User: An arginine on a helix of this HTH DNA-binding protein faces a nanobody's CDR3 loop. How do the two proteins meet?

Target: MAGVRLKSHARIVITAVMEQEGWSQARVAANARCSKAFVGHLISGRRDSCTPELAARIARSLGVSPRVLFAASVSSDR

Starting nanobody: QLQLVESGGGLVQPGGSLRLSCEASGFTVSNYDMGWYRQAPGKQRELVAYITRRGIIAYADSVKGRFTISRDNAKNTVYLQMNSLRPEDTAIYYCAKHDYYSFSDEYDYWGKGTPVTVSS

Co-folded model of the target and the binder:
């Protein structure tokens, strides 16, 4: 299975959730079982892809649909 | 049968207001993430406002402070209140339902859109 890639609007949703819930990058990373640096890289735009398993954990830790944050690396022009 | 019906678009002068409605049938809006998107001629579709099923709200920077998304669960309807409209807000506005079960965009469900024109 190919990896997944952040959608262009995903960072808007991620930051809004973290701000409104009062969640730090460290809290999100702990719940998603990844490094704080990785969460920071996603938010800053230094990184835009990860495994589907990690993407699902990040979406769950944020309480949002994974489809709002990530798309498959396969074409979506249908 | 799933359906999203947008309404409330029209022609308005700069500085004016419109309220868009997105009435859903075949599913309950509070069980899904819902969003308002817009597409101007020759441009890519962009997120305007988003509401998670938990009620967390996000806005694109270009509309922050001017637009408000809300949801009325009794009417199964999502609203977009648009104030201080500018010519650059001219677009077809789409309501979208976002499904949990796939990372593919093909499972998002989209309304047919309601056109908004802001011109002096």
């Amino acid at each position: 299975m190919a990896g997944v890639r952040l959608k262009s609007h995903a960072r808007i949703v991620i930051t809004a959730v973290m701000e409104q819930e009062g969640w730090s990058q460290a809290r999100v990373a702990a719940n998603a079982r990844c490094s704080k640096a990785f969460v920071g890289h996603l938010i800053s735009g230094r990184r835009d892809s990860c495994t589907p398993e990690l993407a699902a954990r990040i979406a769950r830790s944020l309480g949002v649909s994974p489809r709002v944050l990530f798309a498959a690396s396969v074409s979506s022009d249908r | 049968q799933l359906q999203l019906v947008e309404s409330g678009g029209g022609l308005v002068q700069p500085g004016g207001s419109l309220r868009l409605s997105c009435e859903a049938s075949g599913f309950t809006v509070s069980n899904y993430d819902m969003g308002w998107y817009r597409q101007a001629p020759g441009k890519q579709r962009e997120l305007v406002a988003y509401i998670t099923r938990r009620g967390i709200i996000a806005y694109a920077d270009s509309v922050k402070g001017r637009f408000t998304i809300s949801r009325d669960n009794a009417k199964n309807t999502v609203y977009l209140q648009m104030n201080s409209l500018r010519p650059e807000d001219t677009a077809i506005y789409y309501c979208a339902k976002h499904d949990y079960y796939s990372f593919s965009d093909e499972y998002d469900y989209w309304g047919k859109g309601t056109p908004v024109t802001v011109s002096s």

Expert: All structures and binding effects here are computed, not measured. Numbering is sequential along each chain. That arginine, target Arg67, hydrogen-bonds to the CDR3 backbone and forms a salt bridge with binder Asp108. The binder's CDR2 covers target Val13 and Val17, while its Asp33 meets target Ser65.

User: Give me a call on D33I/Y50T/I56N: keep, cut, or indifferent?

Expert: Cut; predicted binding worsens. In the parent, the best design so far, Asp33 hydrogen-bonds to the target's Ser65 backbone, Tyr50 covers target Val13 and Val68, and Ile56 lies against target Val17, Gln20 and Glu21. The variant has no reliable pose, and no single mutation can be blamed.

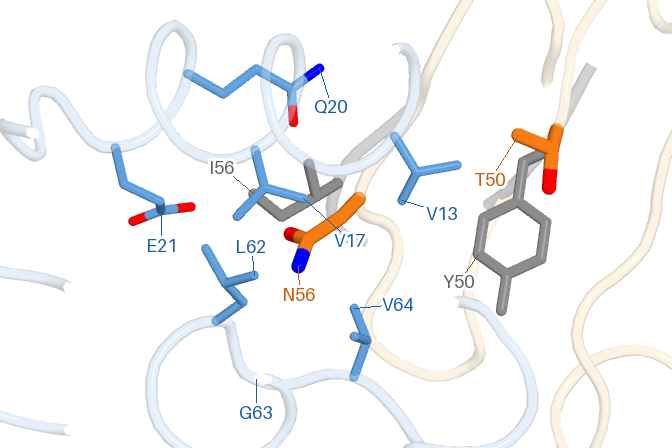
I56N and Y50T near target Val13, Val17, Gln20 and Glu21, with old side chains gray, new ones orange and target residues blue. Dashes in these pictures mark polar contacts in a single prediction; the discussion ignores those that don't recur across predictions.

User: Does D33L/Y100L/S102E make it a weaker binder?

Expert: Yes, it is predicted to be weaker. The parent's Asp33 and Tyr100 rest on target Ser65, and its Ser102 grazes target Arg67. The replacements cannot be placed with confidence.

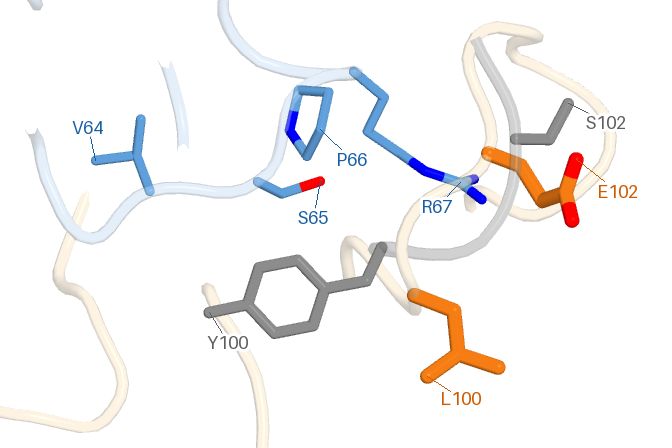
Y100L and S102E beside target Ser65, Pro66 and Arg67.

User: Does D33Q/H98L bind less well than the parent?

Expert: Yes, less well in the prediction. Binder His98 only brushes target Ser65, whereas binder Asp33 hydrogen-bonds there. The new pose is uncertain, but replacing Asp33 is common to every trial so far.

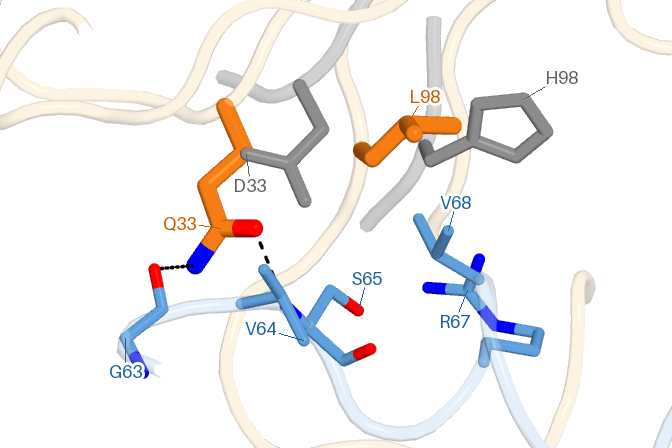
D33Q and H98L near target Val64, Ser65 and Arg67.

User: What's D33K alone likely to do?

Expert: Diminish predicted binding sharply. No dependable pose emerges, but a long, positive lysine probably cannot replace a short carboxylate accepting a hydrogen bond from the target's Ser65 backbone.

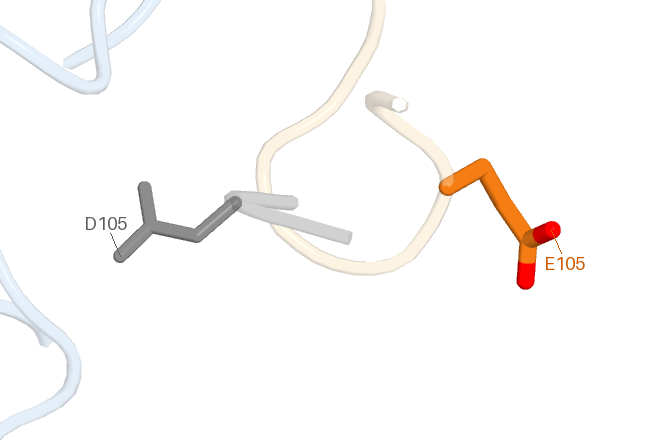
D33K laid onto the parent's pose, near target Val64, Ser65 and Val68.

User: Keep, cut, or indifferent on D105E?

Expert: Indifferent; computed binding is about flat, so the parent stays. Binder Asp105 bonds through its backbone to target Arg67, while glutamate finds no lasting contact. That bond appears dispensable.

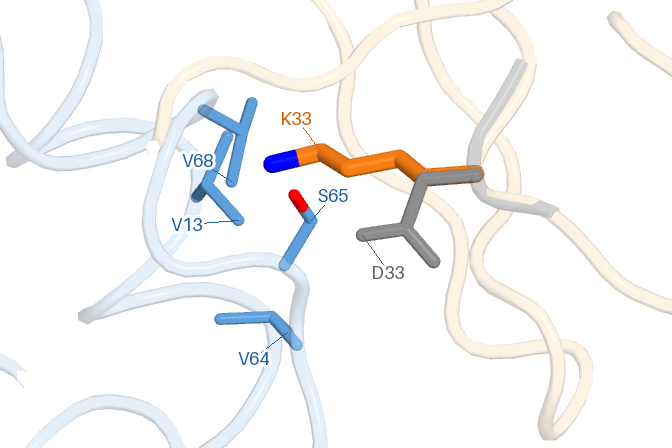
D105E, with the parent laid onto the new pose.

User: Does Y59I/D108N weaken binding?

Expert: No, predicted binding is about unchanged. Either residue at binder position 59 skims target Ile12. Binder Asn108 trades salt bridges with target Lys7 and Arg67 for a hydrogen bond to Arg67, which may suffice. Binder Arg54 also loses its bridge to target Glu21.

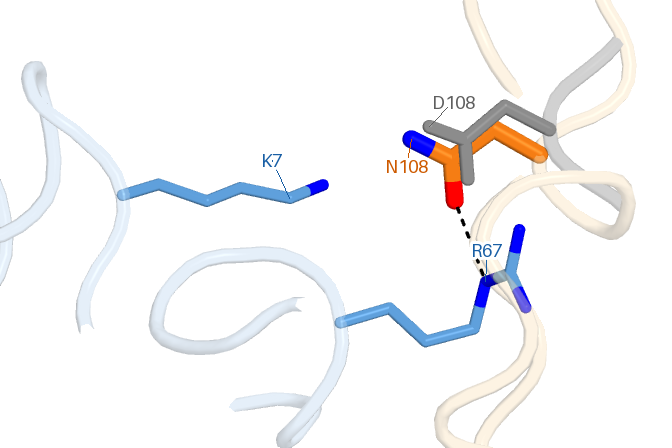
D108N beside target Lys7 and Arg67.

User: Does E106D bind less well than the parent?

Expert: No, about as well in the model. Binder Glu106 hardly reaches target Arg67, so the shorter aspartate, with no stable contact, has little to lose.

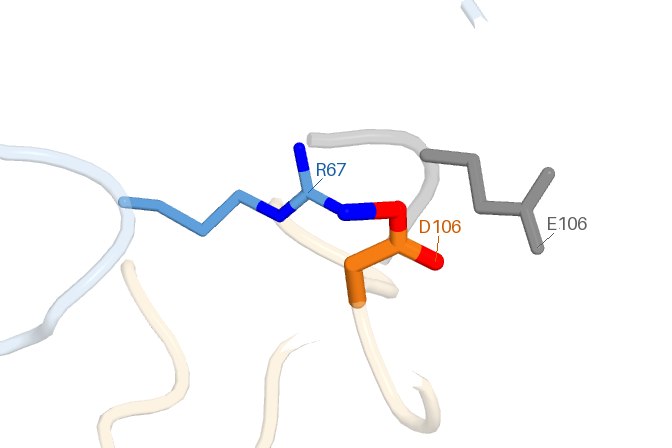
E106D near target Arg67, with the parent laid onto the new pose.

User: What's D99S/F103L likely to do?

Expert: Next to nothing, by prediction. Binder position 99 keeps its backbone hydrogen bond to target Ser65. Binder Phe103 covers a hydrophobic patch including target Pro52, Ala55, Pro66 and Phe70, where leucine fails to settle. The contacts don't explain why that costs so little.

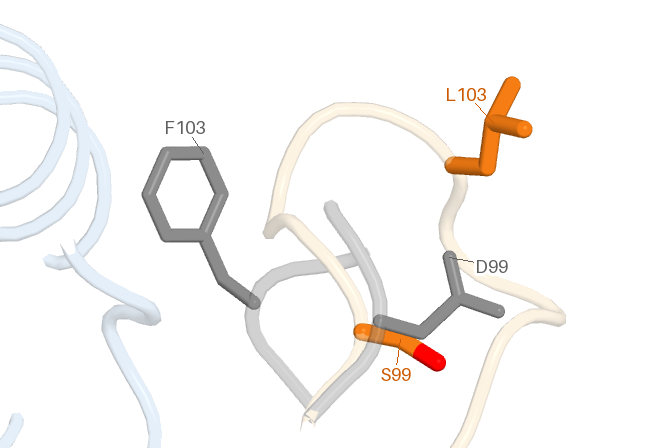
F103L and D99S, with the parent laid onto the new pose.

User: Your call on A58N: keep, cut, or indifferent?

Expert: Cut; modelled binding worsens. Binder Ala58 sits against target Ile12 and Val13. The variant's pose is unresolved, but a larger, polar amide plausibly suits that nonpolar spot poorly.

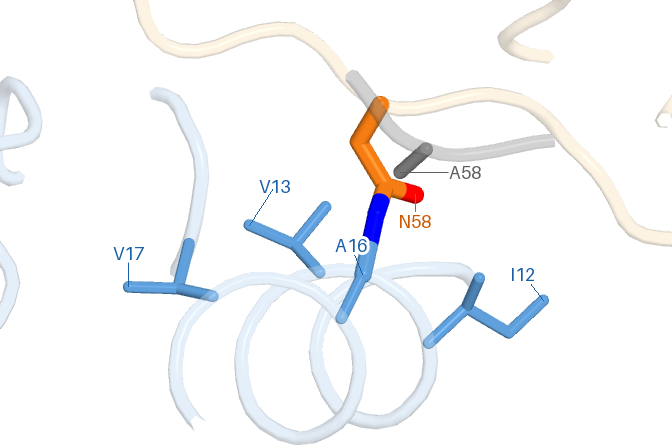
A58N facing target Ile12, Val13, Ala16 and Val17.

User: Does Y100P/D105P make it a weaker binder?

Expert: No, a far stronger one by prediction, and it becomes the parent. Binder Pro100 only skims target Val64, Ser65 and Pro66, where tyrosine leans on Ser65. Binder Pro105 replaces a backbone hydrogen bond to target Arg67 with packing, and binder His98 now meets that arginine too. The prolines may stiffen CDR3 in a fitting shape, though their shares are unknown.

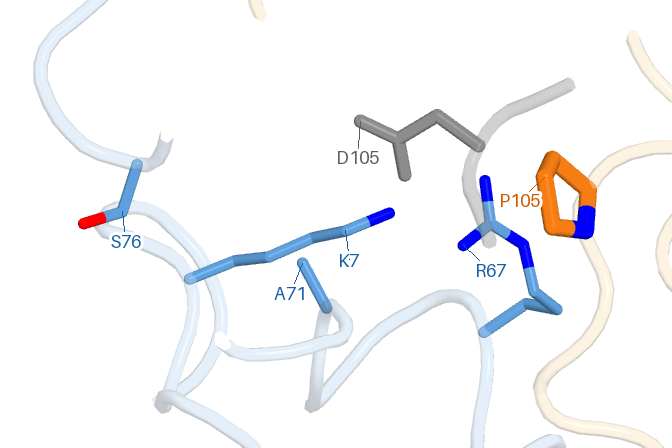
D105P near target Lys7, Arg67, Ala71 and Ser76.

User: Does H98Y bind less well than this parent?

Expert: No, it is predicted to bind better, and it carries forward. Binder Tyr98 keeps histidine's contact with target Arg67 and adds Val68, so the larger ring probably buries more nonpolar surface.

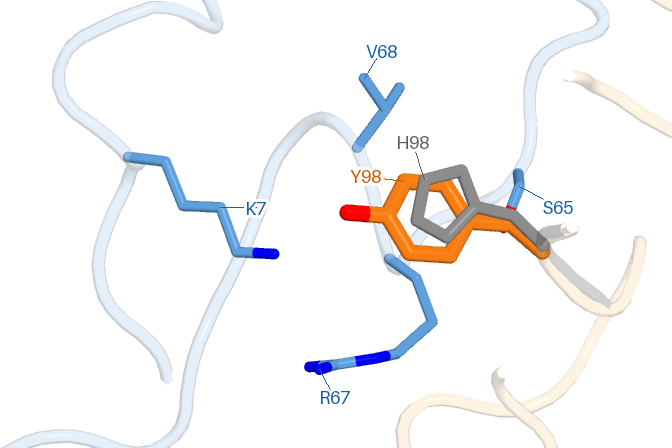
H98Y beside target Ser65, Arg67 and Val68.

User: What's Y50M/D108A likely to do?

Expert: Greatly diminish predicted binding. Binder Met50 retains target Val68 but loses the ring's contact with Val13, and binder Ala108 gives up both packing and a salt bridge with target Arg67. Either loss could matter, and new contacts from binder Asp33 and Thr52 don't compensate.

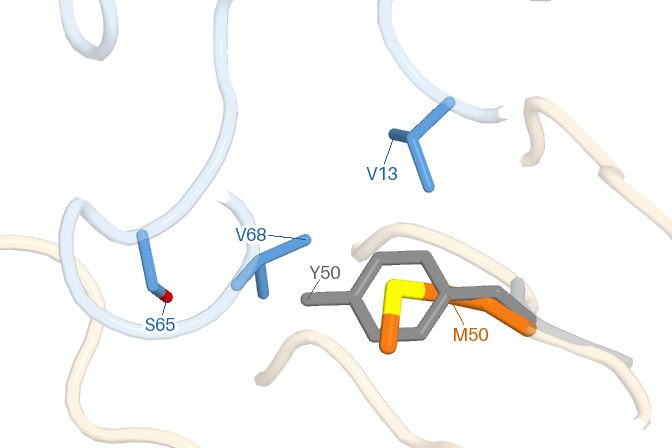
Y50M near target Val13, Ser65 and Val68.

User: Keep, cut, or indifferent on I56V/I57T/F103L?

Expert: Keep; computed binding improves, making this the parent. Binder Val56 still lies on target Val17, Gln20 and Glu21, and binder Thr57 preserves the backbone bond to Gln20. Binder Leu103 touches target Pro52 and Pro66, versus Ala55, Ala56, Pro66 and Phe70 for phenylalanine. These contacts don't reveal the source of the gain.

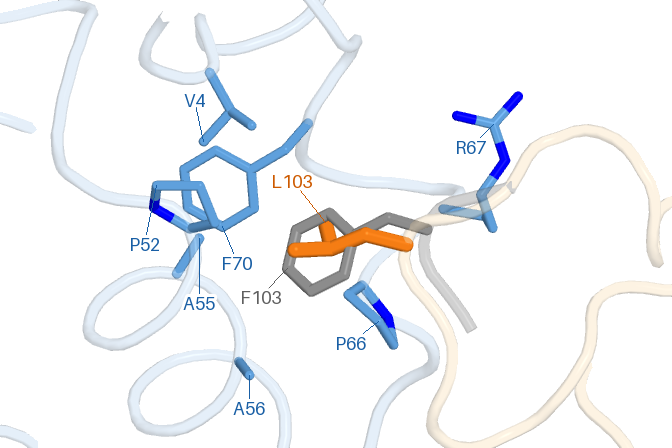
F103L among target Pro52, Ala55, Pro66 and Phe70.

User: Does D99E weaken binding?

Expert: Yes, in the prediction. Binder position 99 keeps its backbone bond to target Ser65, but binder Pro105 slips off target Arg67. The longer side chain may disturb the loop.

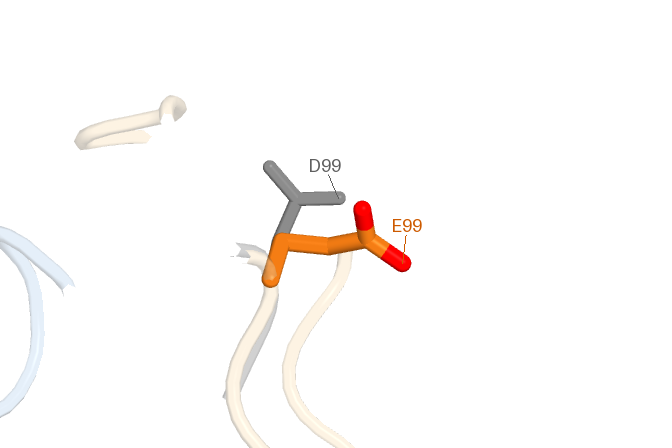
D99E in close-up.

User: Does Y101D/S102Y/S104N bind less well than the parent?

Expert: Yes, far less well, as modelled. All three original binder residues touch the target lightly. Asp101 loses its touch on target Pro66, Tyr102 settles on target Ala56 and Pro66, and both Tyr102 and Asn104 make backbone bonds to target Arg67. Binder Leu103 leaves target Pro52, but the contacts hardly explain so large a drop.

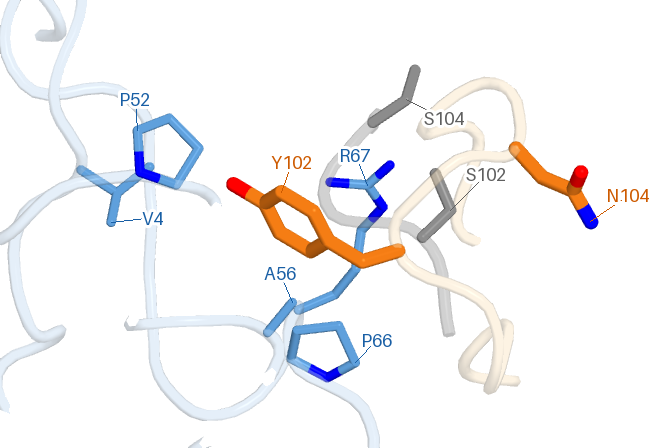
S102Y and S104N near target Ala56, Pro66 and Arg67.

User: What's Y101E/P105G likely to do?

Expert: Diminish expected binding greatly. Binder position 101 exchanges a brush with target Pro66 for a salt bridge to Arg60, while binder Gly105 loses proline's hold on target Arg67. Glycine may loosen the loop, though losing the tyrosine could also matter.

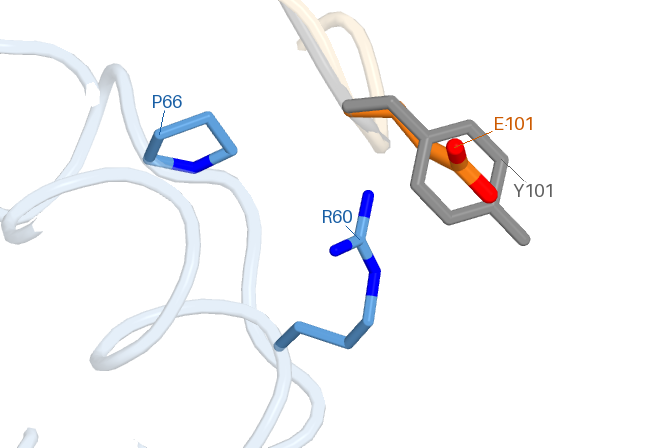
Y101E beside target Arg60 and Pro66.

User: Give me a call on R53H/Y101N/D108G.

Expert: Cut; predicted binding worsens sharply. Light contacts from binder positions 53 and 101 to the target's Gly63–Pro66 stretch dwindle. Target Arg67 loses both its salt bridge with binder Asp108 and its packing with binder Pro105, a plausible but unisolated cause.

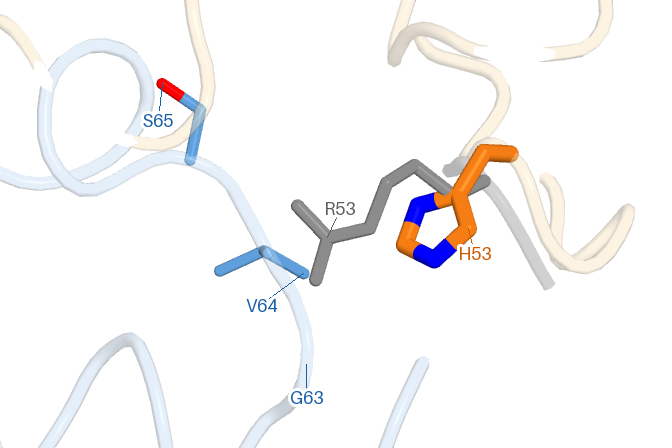
R53H near target Gly63, Val64 and Ser65.

User: Does V56I/P100G/P105E make it a weaker binder?

Expert: Yes, much weaker by prediction. Binder Ile56 meets the same target residues as valine, and position 100 stays in light contact, but binder Glu105 has no hold on target Arg67. Removing both prolines probably costs rigidity as well as packing.

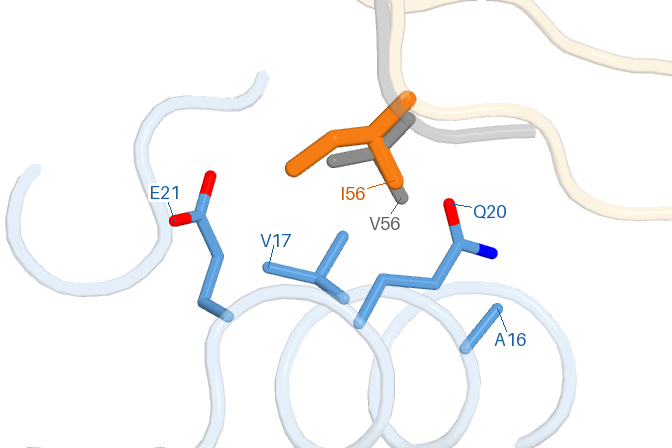
V56I against target Val17, Gln20 and Glu21.

User: Does S104N bind less well than the parent?

Expert: No, about as well in the model, so the parent stays. Either binder residue just grazes target Arg67. Binder Pro105 loses its packing there, suggesting that this contact alone is not decisive.

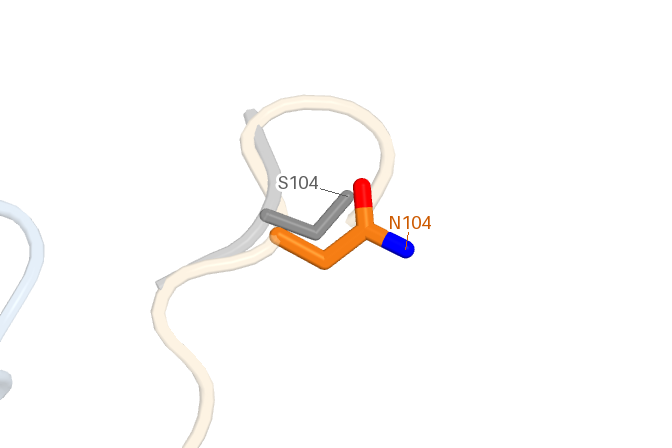
S104N in close-up.

User: Which design is best overall?

Expert: The one carrying I56V/I57T/H98Y/Y100P/F103L/D105P, which has a confidently modelled interface and is predicted to bind far better than the start.

Its sequence: QLQLVESGGGLVQPGGSLRLSCEASGFTVSNYDMGWYRQAPGKQRELVAYITRRGVTAYADSVKGRFTISRDNAKNTVYLQMNSLRPEDTAIYYCAKYDPYSLSPEYDYWGKGTPVTVSS

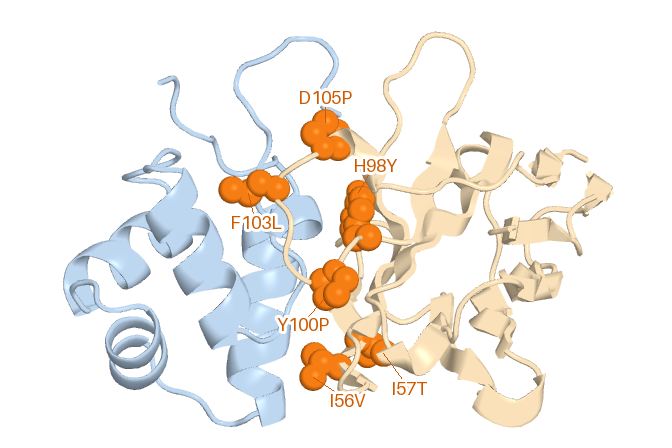
The whole final complex, target pale blue and binder pale orange, with side chains that differ from the start as orange spheres.

User: What does this target want from a binder?

Expert: Around the target's Ser65, Arg67 and Val68, the predictions favor a binder with a short, acidic Asp33, an aromatic Tyr98 and a polar partner for the arginine at 108, where asparagine also appears tolerated. They favor prolines at 100 and 105, a gain seen only as a pair, and accept hydrophobic Leu103 against target Pro52 and Pro66.

Along the target helix from His9 to Glu21, they favor the binder's aromatic Tyr50, a branched nonpolar residue at 56 and small Ala58, with Leu47, Arg54 and the Thr57 backbone completing the contact.

They disfavor lysine at binder position 33, asparagine at 58 and glutamate at 99. Combinations that remove the prolines, replace Tyr101 or shrink Asp108 to alanine or glycine are also predicted to bind much less well.